Building a binder against a small bacterial transcriptional regulator, one round at a time

Our target today is a transcriptional regulator from the Pseudomonadota, a protein that helps control which genes are read; the chain we work with may be only one domain of it. Here it is in full, numbered from its first residue.

Target sequence: METSIEKACRLVGGQTELAEKVGVTPQAVQQWVARRSAPAERCLSIERATGGVVSRFDLRPDIYGHAELAK

The site is mostly helical and chemically mixed. Its greasy and aromatic surface includes the target's Trp32, Ala40, Leu44, Ile63 and Tyr64. Around these sit many charges: Arg35, Arg42, Arg48, Arg56 and Arg60 are positive, while Glu41 and Asp62 are negative. His66 and Leu69 lie towards the end of the chain.

The binder is a minibinder, a small helical protein that meets this site mainly with its third and fourth helices and the loop between them.

Starting binder sequence: SSAEDVVRAYREGDEEAVERALRRLVREEGERLGASEEVMRRILSILRRVIREAREYGDAGSEEALAEAMLEIIRVWAEAYR

Backbone model:
């Protein structure tokens, strides 16, 4: 099953491309993919890199996942 | 700013200073945004975890991103439970 971070990589053209857009090393992105999770402080940059297709709420619902309660 | 205080303490590796600055940040921003005491306690717990995870990832140059994330987390949670 594709994780949100894997989807973000796919949408921008790969791990190296995401790393360039976020401003981190490819090794950092590789770590995120292996962990199946992005660090909370990078979620906004990843969201921006995907044009909002993969949001901070998608990446870290344990941190940002409040949308159902806000309704 | 309180978010800059957290980042400064984080950079210096002073765990007690991080905790003090984090409590101040949550109190100031949470009260400004109308968060209840319960919501502010939840936010503080989340931010402690975020700080711990940032150290584990070891992502150089993440301090500005961390400050932005902390403020966004506070706003998101305060608004959700308003």
């Amino acid at each position: 099953m594709e994780t949100s971070i894997e989807k973000a990589c796919r949408l921008v053209g790969g791990q190296t491309e995401l790393a360039e857009k976020v401003g981190v090393t490819p090794q950092a992105v590789q770590q995120w993919v292996a962990r199946r999770s992005a660090p909370a402080e990078r979620c906004l940059s990843i969201e921006r890199a995907t044009g909002g297709v993969v949001s901070r709420f998608d990446l870290r619902p344990d941190i940002y996942g409040h949308a159902e309660l806000a309704k | 700013s309180s978010a800059e205080d957290v980042v400064r303490a984080y950079r210096e590796g002073d765990e007690e200073a991080v905790e003090r600055a984090l409590r101040r940040l949550v109190r100031e921003e949470g009260e400004r945004l109308g968060a209840s005491e319960e919501v502010m306690r939840r936010i503080l717990s989340i931010l402690r975890r975020v700080i711990r995870e940032a150290r584990e990832y070891g992502d150089a140059g993440s301090e500005e991103a961390l400050a932005e994330a902390m403020l966004e987390i506070i706003r998101v949670w305060a608004e959700a439970y308003r």

One caution covers everything that follows: the structures and the outcomes both come from a computational model, so they are plausible expectations that nobody has tested at the bench. In each round we make one or two replacements in the parent sequence, the best design so far, and ask what the model expects. Try to guess before I tell you.

We begin on the binder's third helix with alanine 54 to lysine. The alanine only grazes the target's Glu41. Relative to the parent sequence, the lysine variant is predicted to bind about the same, so we don't carry it forward. The lysine does form a salt bridge with Glu41, as opposite charges should. Perhaps that attraction is worth little at this spot; the contacts alone don't settle it.

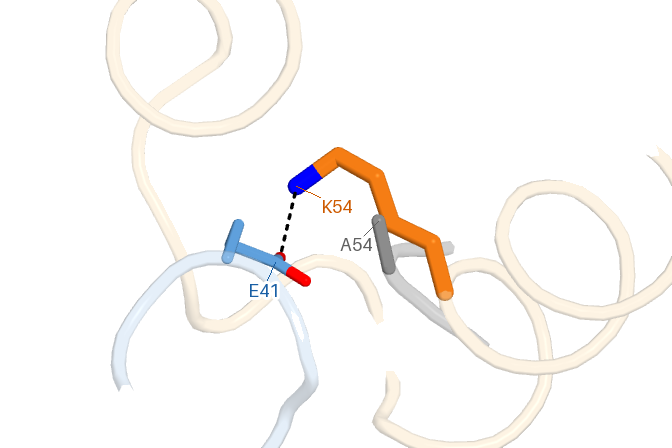
Close-up of the binder's alanine 54 to lysine, with the old side chain in gray, the new one in orange and the target's Glu41 in blue. Throughout, dashed lines are the polar contacts of just the one model drawn; a bond that most other predictions lack is treated as absent in the text.

The next round pairs two replacements on the fourth helix: glutamate 72 to aspartate and tyrosine 81 to isoleucine. Glu72 rests against the target's Leu44 and Arg56 and forms a salt bridge with Arg56; Tyr81 leans on the target's Leu69. The double variant is predicted to behave as a binder roughly equivalent to the parent sequence, which stays. Asp72 keeps the salt bridge and gains a hydrogen bond to the target's Tyr64, while Ile81 loses its hold on the target. The likely reason for the first part is simple: aspartate carries the same negative charge as glutamate.

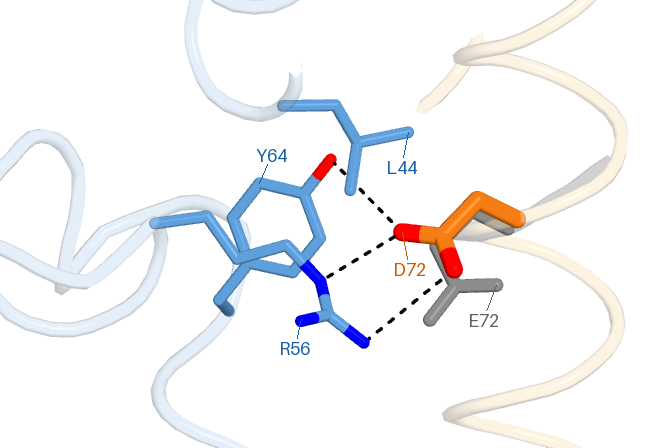
Close-up of the binder's glutamate 72 to aspartate, with the target's Leu44, Arg56 and Tyr64.

Now alanine 69 to tyrosine, also on the fourth helix. The alanine sits snugly against the target's Glu41. Tyrosine 69 against the parent sequence: much weaker, by prediction, and we discard it. The model can't place the variant on the target with any confidence, so there are no new contacts to read. The probable culprit is size, a bulky ring where a very small side chain had been.

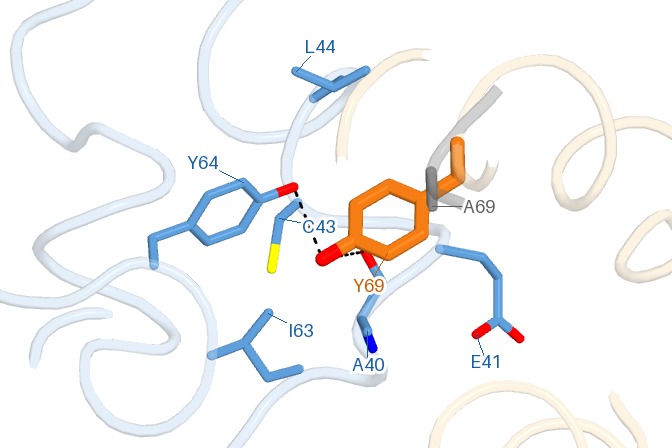
Close-up of the binder's alanine 69 to tyrosine, with the target's Ala40, Glu41, Cys43, Leu44, Ile63 and Tyr64.

Next come glutamate 53 to threonine and isoleucine 73 to valine. Glu53 forms a salt bridge with the target's Arg60, though it also sits near the negative Asp62. Ile73 lies against the target's Ile63 and Tyr64. Relative to the parent sequence, this pair is predicted to bind less well, and we leave it behind. Thr53 merely brushes Arg60, and Val73 keeps Tyr64 but lets go of Ile63. A lost charge pair and a smaller greasy side chain could each contribute; the round can't separate them.

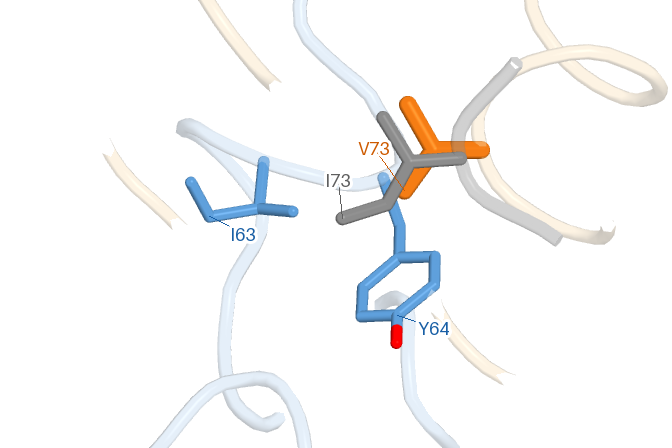
Close-up of the binder's isoleucine 73 to valine, with the target's Ile63 and Tyr64.

We stay on the fourth helix for leucine 66 to phenylalanine with alanine 80 to glutamate. Leu66 touches the target's Glu41, and Ala80 touches His66. The variant is expected to behave as a binder about equivalent to the parent sequence, so nothing changes. Phe66 still covers Glu41, whereas Glu80 no longer holds on to the target. Some neighbouring contacts disappear and others appear, which may be why the balance hardly moves.

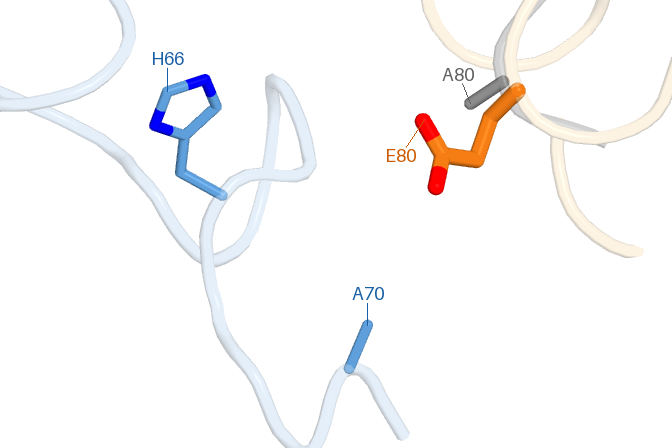
Close-up of the binder's alanine 80 to glutamate, with the target's His66 and Ala70.

The next pair is valine 50 to tryptophan and valine 76 to tyrosine. Val50 sits against the target's Ala40, and Val76 against its His66. The pair against the parent sequence: far weaker, the model predicts, and it goes no further. Again there is no trustworthy placement on the target. Two large rings replacing two modest side chains may simply be too much bulk, but we can't say which one matters more.

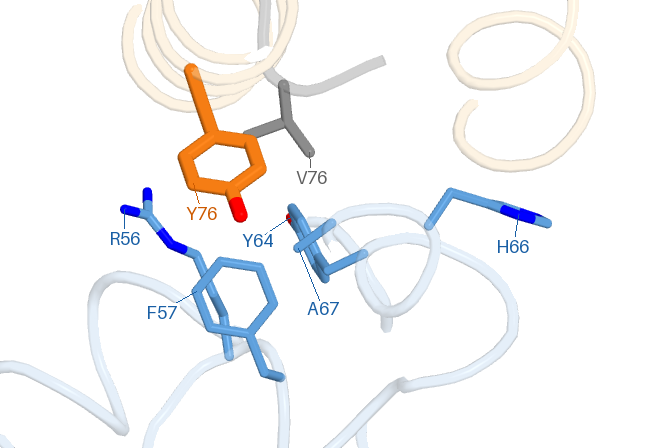
Close-up of the binder's valine 76 to tyrosine, with the target's Arg56, Phe57, Tyr64, His66 and Ala67.

Now tyrosine 57 to aspartate, near the end of the third helix. The tyrosine lies against the target's Trp32, Arg35 and Pro39, and its side chain hydrogen-bonds to the backbone of Ser37. Relative to the parent sequence, the aspartate variant is expected to bind about the same, and we keep the tyrosine. Asp57 does little more than graze Pro39. So a rich set of contacts vanishes at little predicted cost, and the contacts don't explain why.

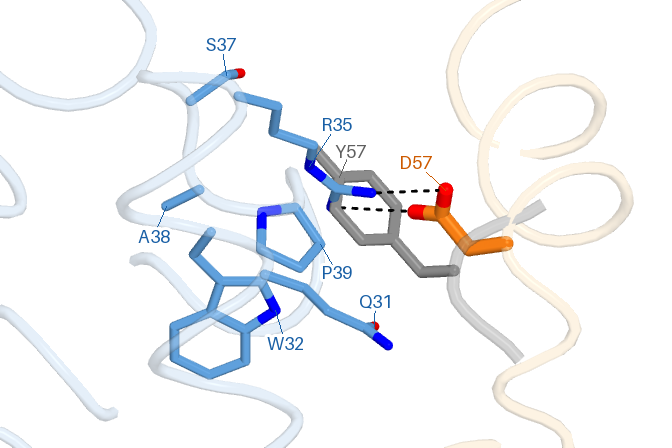
Close-up of the binder's tyrosine 57 to aspartate, with the target's Gln31, Trp32, Arg35, Ser37, Ala38 and Pro39.

Next, glutamate 56 to phenylalanine together with isoleucine 73 to phenylalanine. Glu56 only skims the target's Arg35; Ile73 we have met, resting on the target's Ile63 and Tyr64. This variant is predicted to behave as a severely compromised binder, and it is dropped. Phe73 still reaches both target residues, but Phe56 finds no lasting partner, and the neighbouring Tyr57 loses Trp32 and its hydrogen bond. Extra bulk may disturb the fit, though the two replacements can't be judged apart.

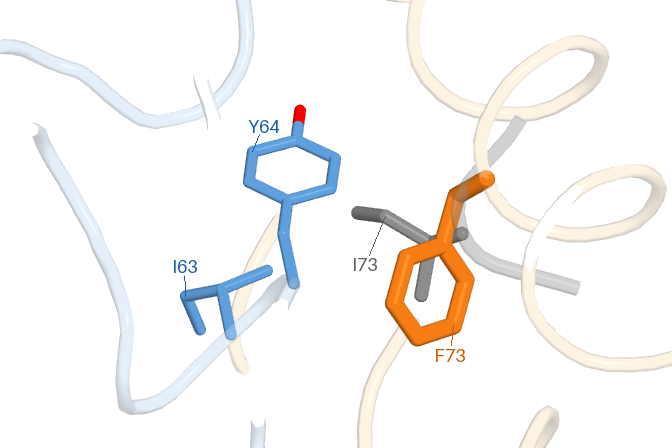
Close-up of the binder's isoleucine 73 to phenylalanine, with the target's Ile63 and Tyr64.

We move to the loop between the third and fourth helices for alanine 60 to glutamate. The alanine comes only faintly near the target's Arg42. Glutamate 60 against the parent sequence: stronger, by prediction, so it becomes part of the new parent. Its own contact with Arg42 remains faint. Elsewhere, the binder's Arg42 now rests on the target's Leu69, and the binder's Tyr81 on His66. A negative charge in the neighbourhood of a target arginine may help even without a firm contact.

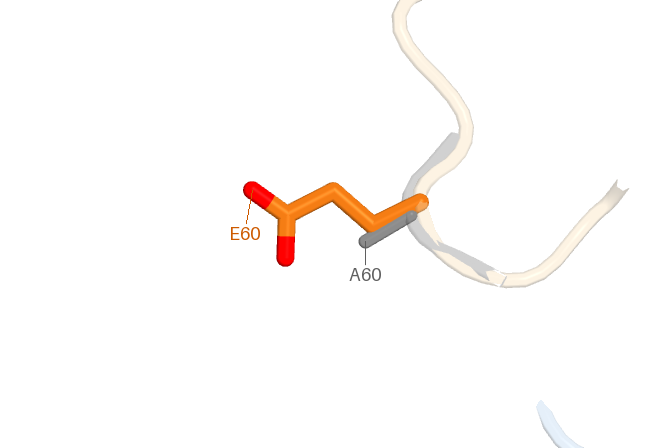
Close-up of the binder's alanine 60 to glutamate; no target residue is close enough to be drawn.

Now a position away from the interface: valine 18 to alanine, on the second helix. The valine has no lasting contact with the target. Relative to the parent sequence, the alanine variant is predicted to bind less well, and we set it aside. Alanine 18 makes no contact either, though Tyr81 shifts from the target's His66 to Ala70. Perhaps the smaller side chain weakens the binder's own packing, an effect these contacts can't show directly.

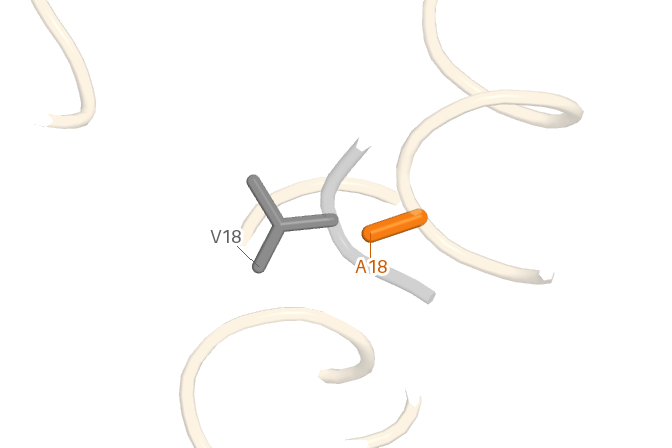
Close-up of the binder's valine 18 to alanine; no target residue is close enough to be drawn.

The next round takes arginine 42 to valine and glutamate 68 to arginine. The binder's Arg42 lies along the target's Leu69; Glu68 touches Leu44 and forms a salt bridge with the target's Arg48. The double variant is expected to behave as a compromised binder, and the parent sequence stands. Val42 and Arg68 both keep only traces of their old contacts. At position 68, a positive charge now faces a positive target residue, a likely penalty, although the change at 42 may share the blame.

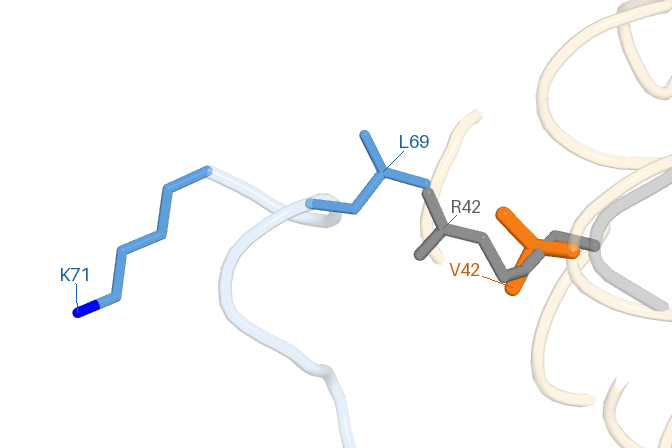
Close-up of the binder's arginine 42 to valine, with the target's Leu69 and Lys71.

Then alanine 78 to valine, on the fourth helix, where the alanine has no steady partner on the target. Valine 78 against the parent sequence: about equivalent, the model suggests, so it isn't adopted. The valine finds no partner either, which fits a small greasy replacement away from the contacts.

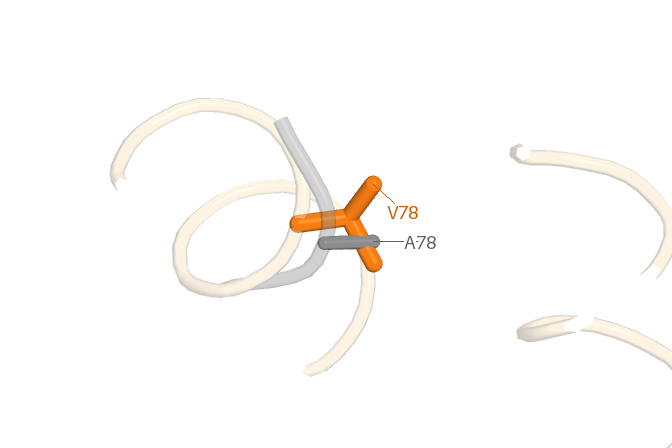
Close-up of the binder's alanine 78 to valine; no target residue is close enough to be drawn.

That same valine 78 returns, now alongside serine 62 to valine at the start of the fourth helix. Ser62 just skims the target's Glu41 and Arg42. Relative to the parent sequence, the pair is predicted to be the stronger binder, and both replacements are carried forward. Yet Val62 touches the target as lightly as the serine did, and Asp59 even loses its salt bridge with the target's Arg42. Since valine 78 alone looked neutral, the gain seems to need valine 62, by itself or in combination. The contacts don't say how.

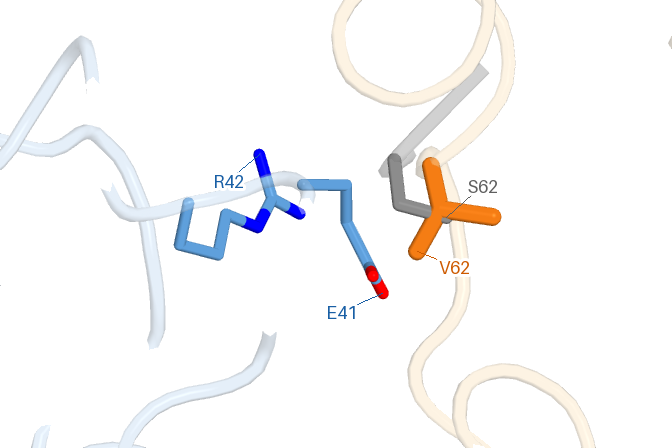
Close-up of the binder's serine 62 to valine, with the target's Glu41 and Arg42.

Back to position 73, this time alone: isoleucine 73 to arginine. The isoleucine still sits on the target's Ile63 and Tyr64. The arginine variant is predicted to behave as a badly compromised binder, and we reject it. Surprisingly, Arg73 keeps both contacts and adds side-chain hydrogen bonds to the backbone of the same two residues. The likely cost is placing a charged side chain against greasy Ile63.

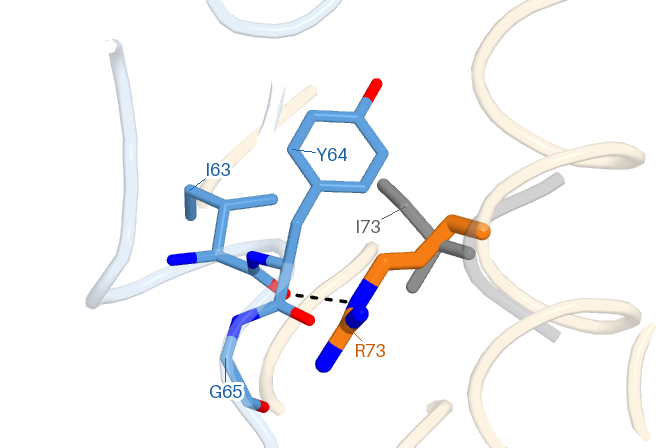
Close-up of the binder's isoleucine 73 to arginine, with the target's Ile63, Tyr64 and Gly65.

Next, serine 45 to glutamate and aspartate 59 to glutamate. Ser45 has no lasting target contact, and Asp59, in the loop, only skims Ala28 and Trp32. The pair against the parent sequence: stronger, by prediction, so both enter the new parent. Glu45 still touches nothing on the target. Glu59 rests on Ala28 and Trp32, hydrogen-bonds to Trp32 and forms a salt bridge with the target's Arg42. The longer acidic side chain plausibly helps, but glutamate 45 was never tested separately.

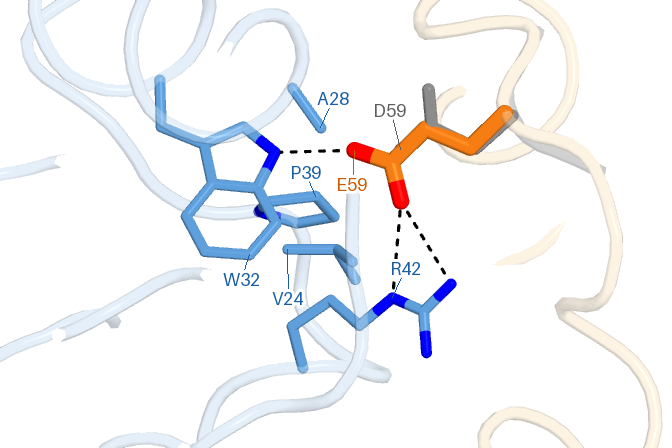
Close-up of the binder's aspartate 59 to glutamate, with the target's Val24, Ala28, Trp32, Pro39 and Arg42.

We turn to the first helix for serine 2 to proline, where the serine doesn't meet the target. Relative to the parent sequence, the proline variant is expected to bind about the same, and we don't take it up. Proline 2 makes no contact itself. Trp77 and Tyr81 pick up a few near the end of the target chain, without any clear predicted benefit.

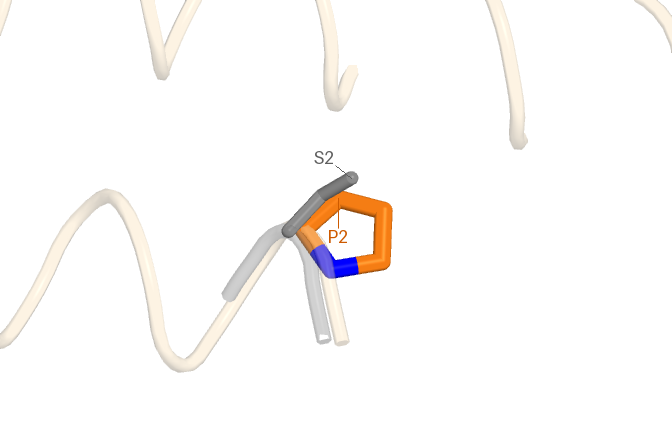
Close-up of the binder's serine 2 to proline; no target residue is close enough to be drawn.

That was the last round. The best design is therefore the parent sequence that came out of the serine 45 and aspartate 59 round. It carries glutamate 45, glutamate 59, glutamate 60, valine 62 and valine 78, and it is predicted to bind far better than the starting design.

Final binder sequence: SSAEDVVRAYREGDEEAVERALRRLVREEGERLGASEEVMRRILEILRRVIREAREYGEEGVEEALAEAMLEIIRVWVEAYR

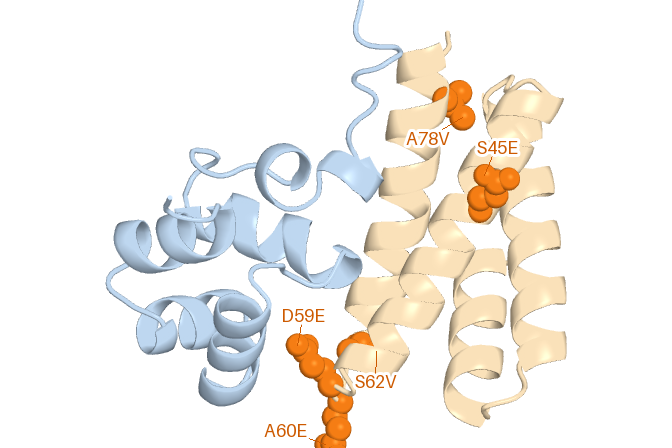
The whole final complex, with the target in pale blue, the binder in pale orange and the side chains that differ from the start as orange spheres.

So what does this target want from a binder? The predictions favor a greasy centre, with binder positions 46, 50 and 73 facing the target's Ile63 and its neighbours. Isoleucine is the best choice tried at 73: arginine alone looks far worse, and valine and phenylalanine also did poorly, though each came with a second replacement.

Around that centre, the predictions favor acids facing the target's arginines: glutamate 59 towards Arg42, glutamate 68 towards Arg48, glutamate 72 towards Arg56 and glutamate 53 towards Arg60. Aspartate seems to serve at 72 as well. The binder's Arg49 complements this pattern by pairing with the target's Asp62.

Keep position 69 small, and be wary of large aromatics at 50 and 76, which failed as a pair. Avoid putting a positive charge at 68, bearing in mind that this was tested only alongside another change. Tyrosine 57 makes many contacts, yet aspartate looked equivalent there in the starting design, so a long contact list is no proof of importance. And look beyond the interface: valine 18 touches nothing on the target, but trimming it is still predicted to hurt.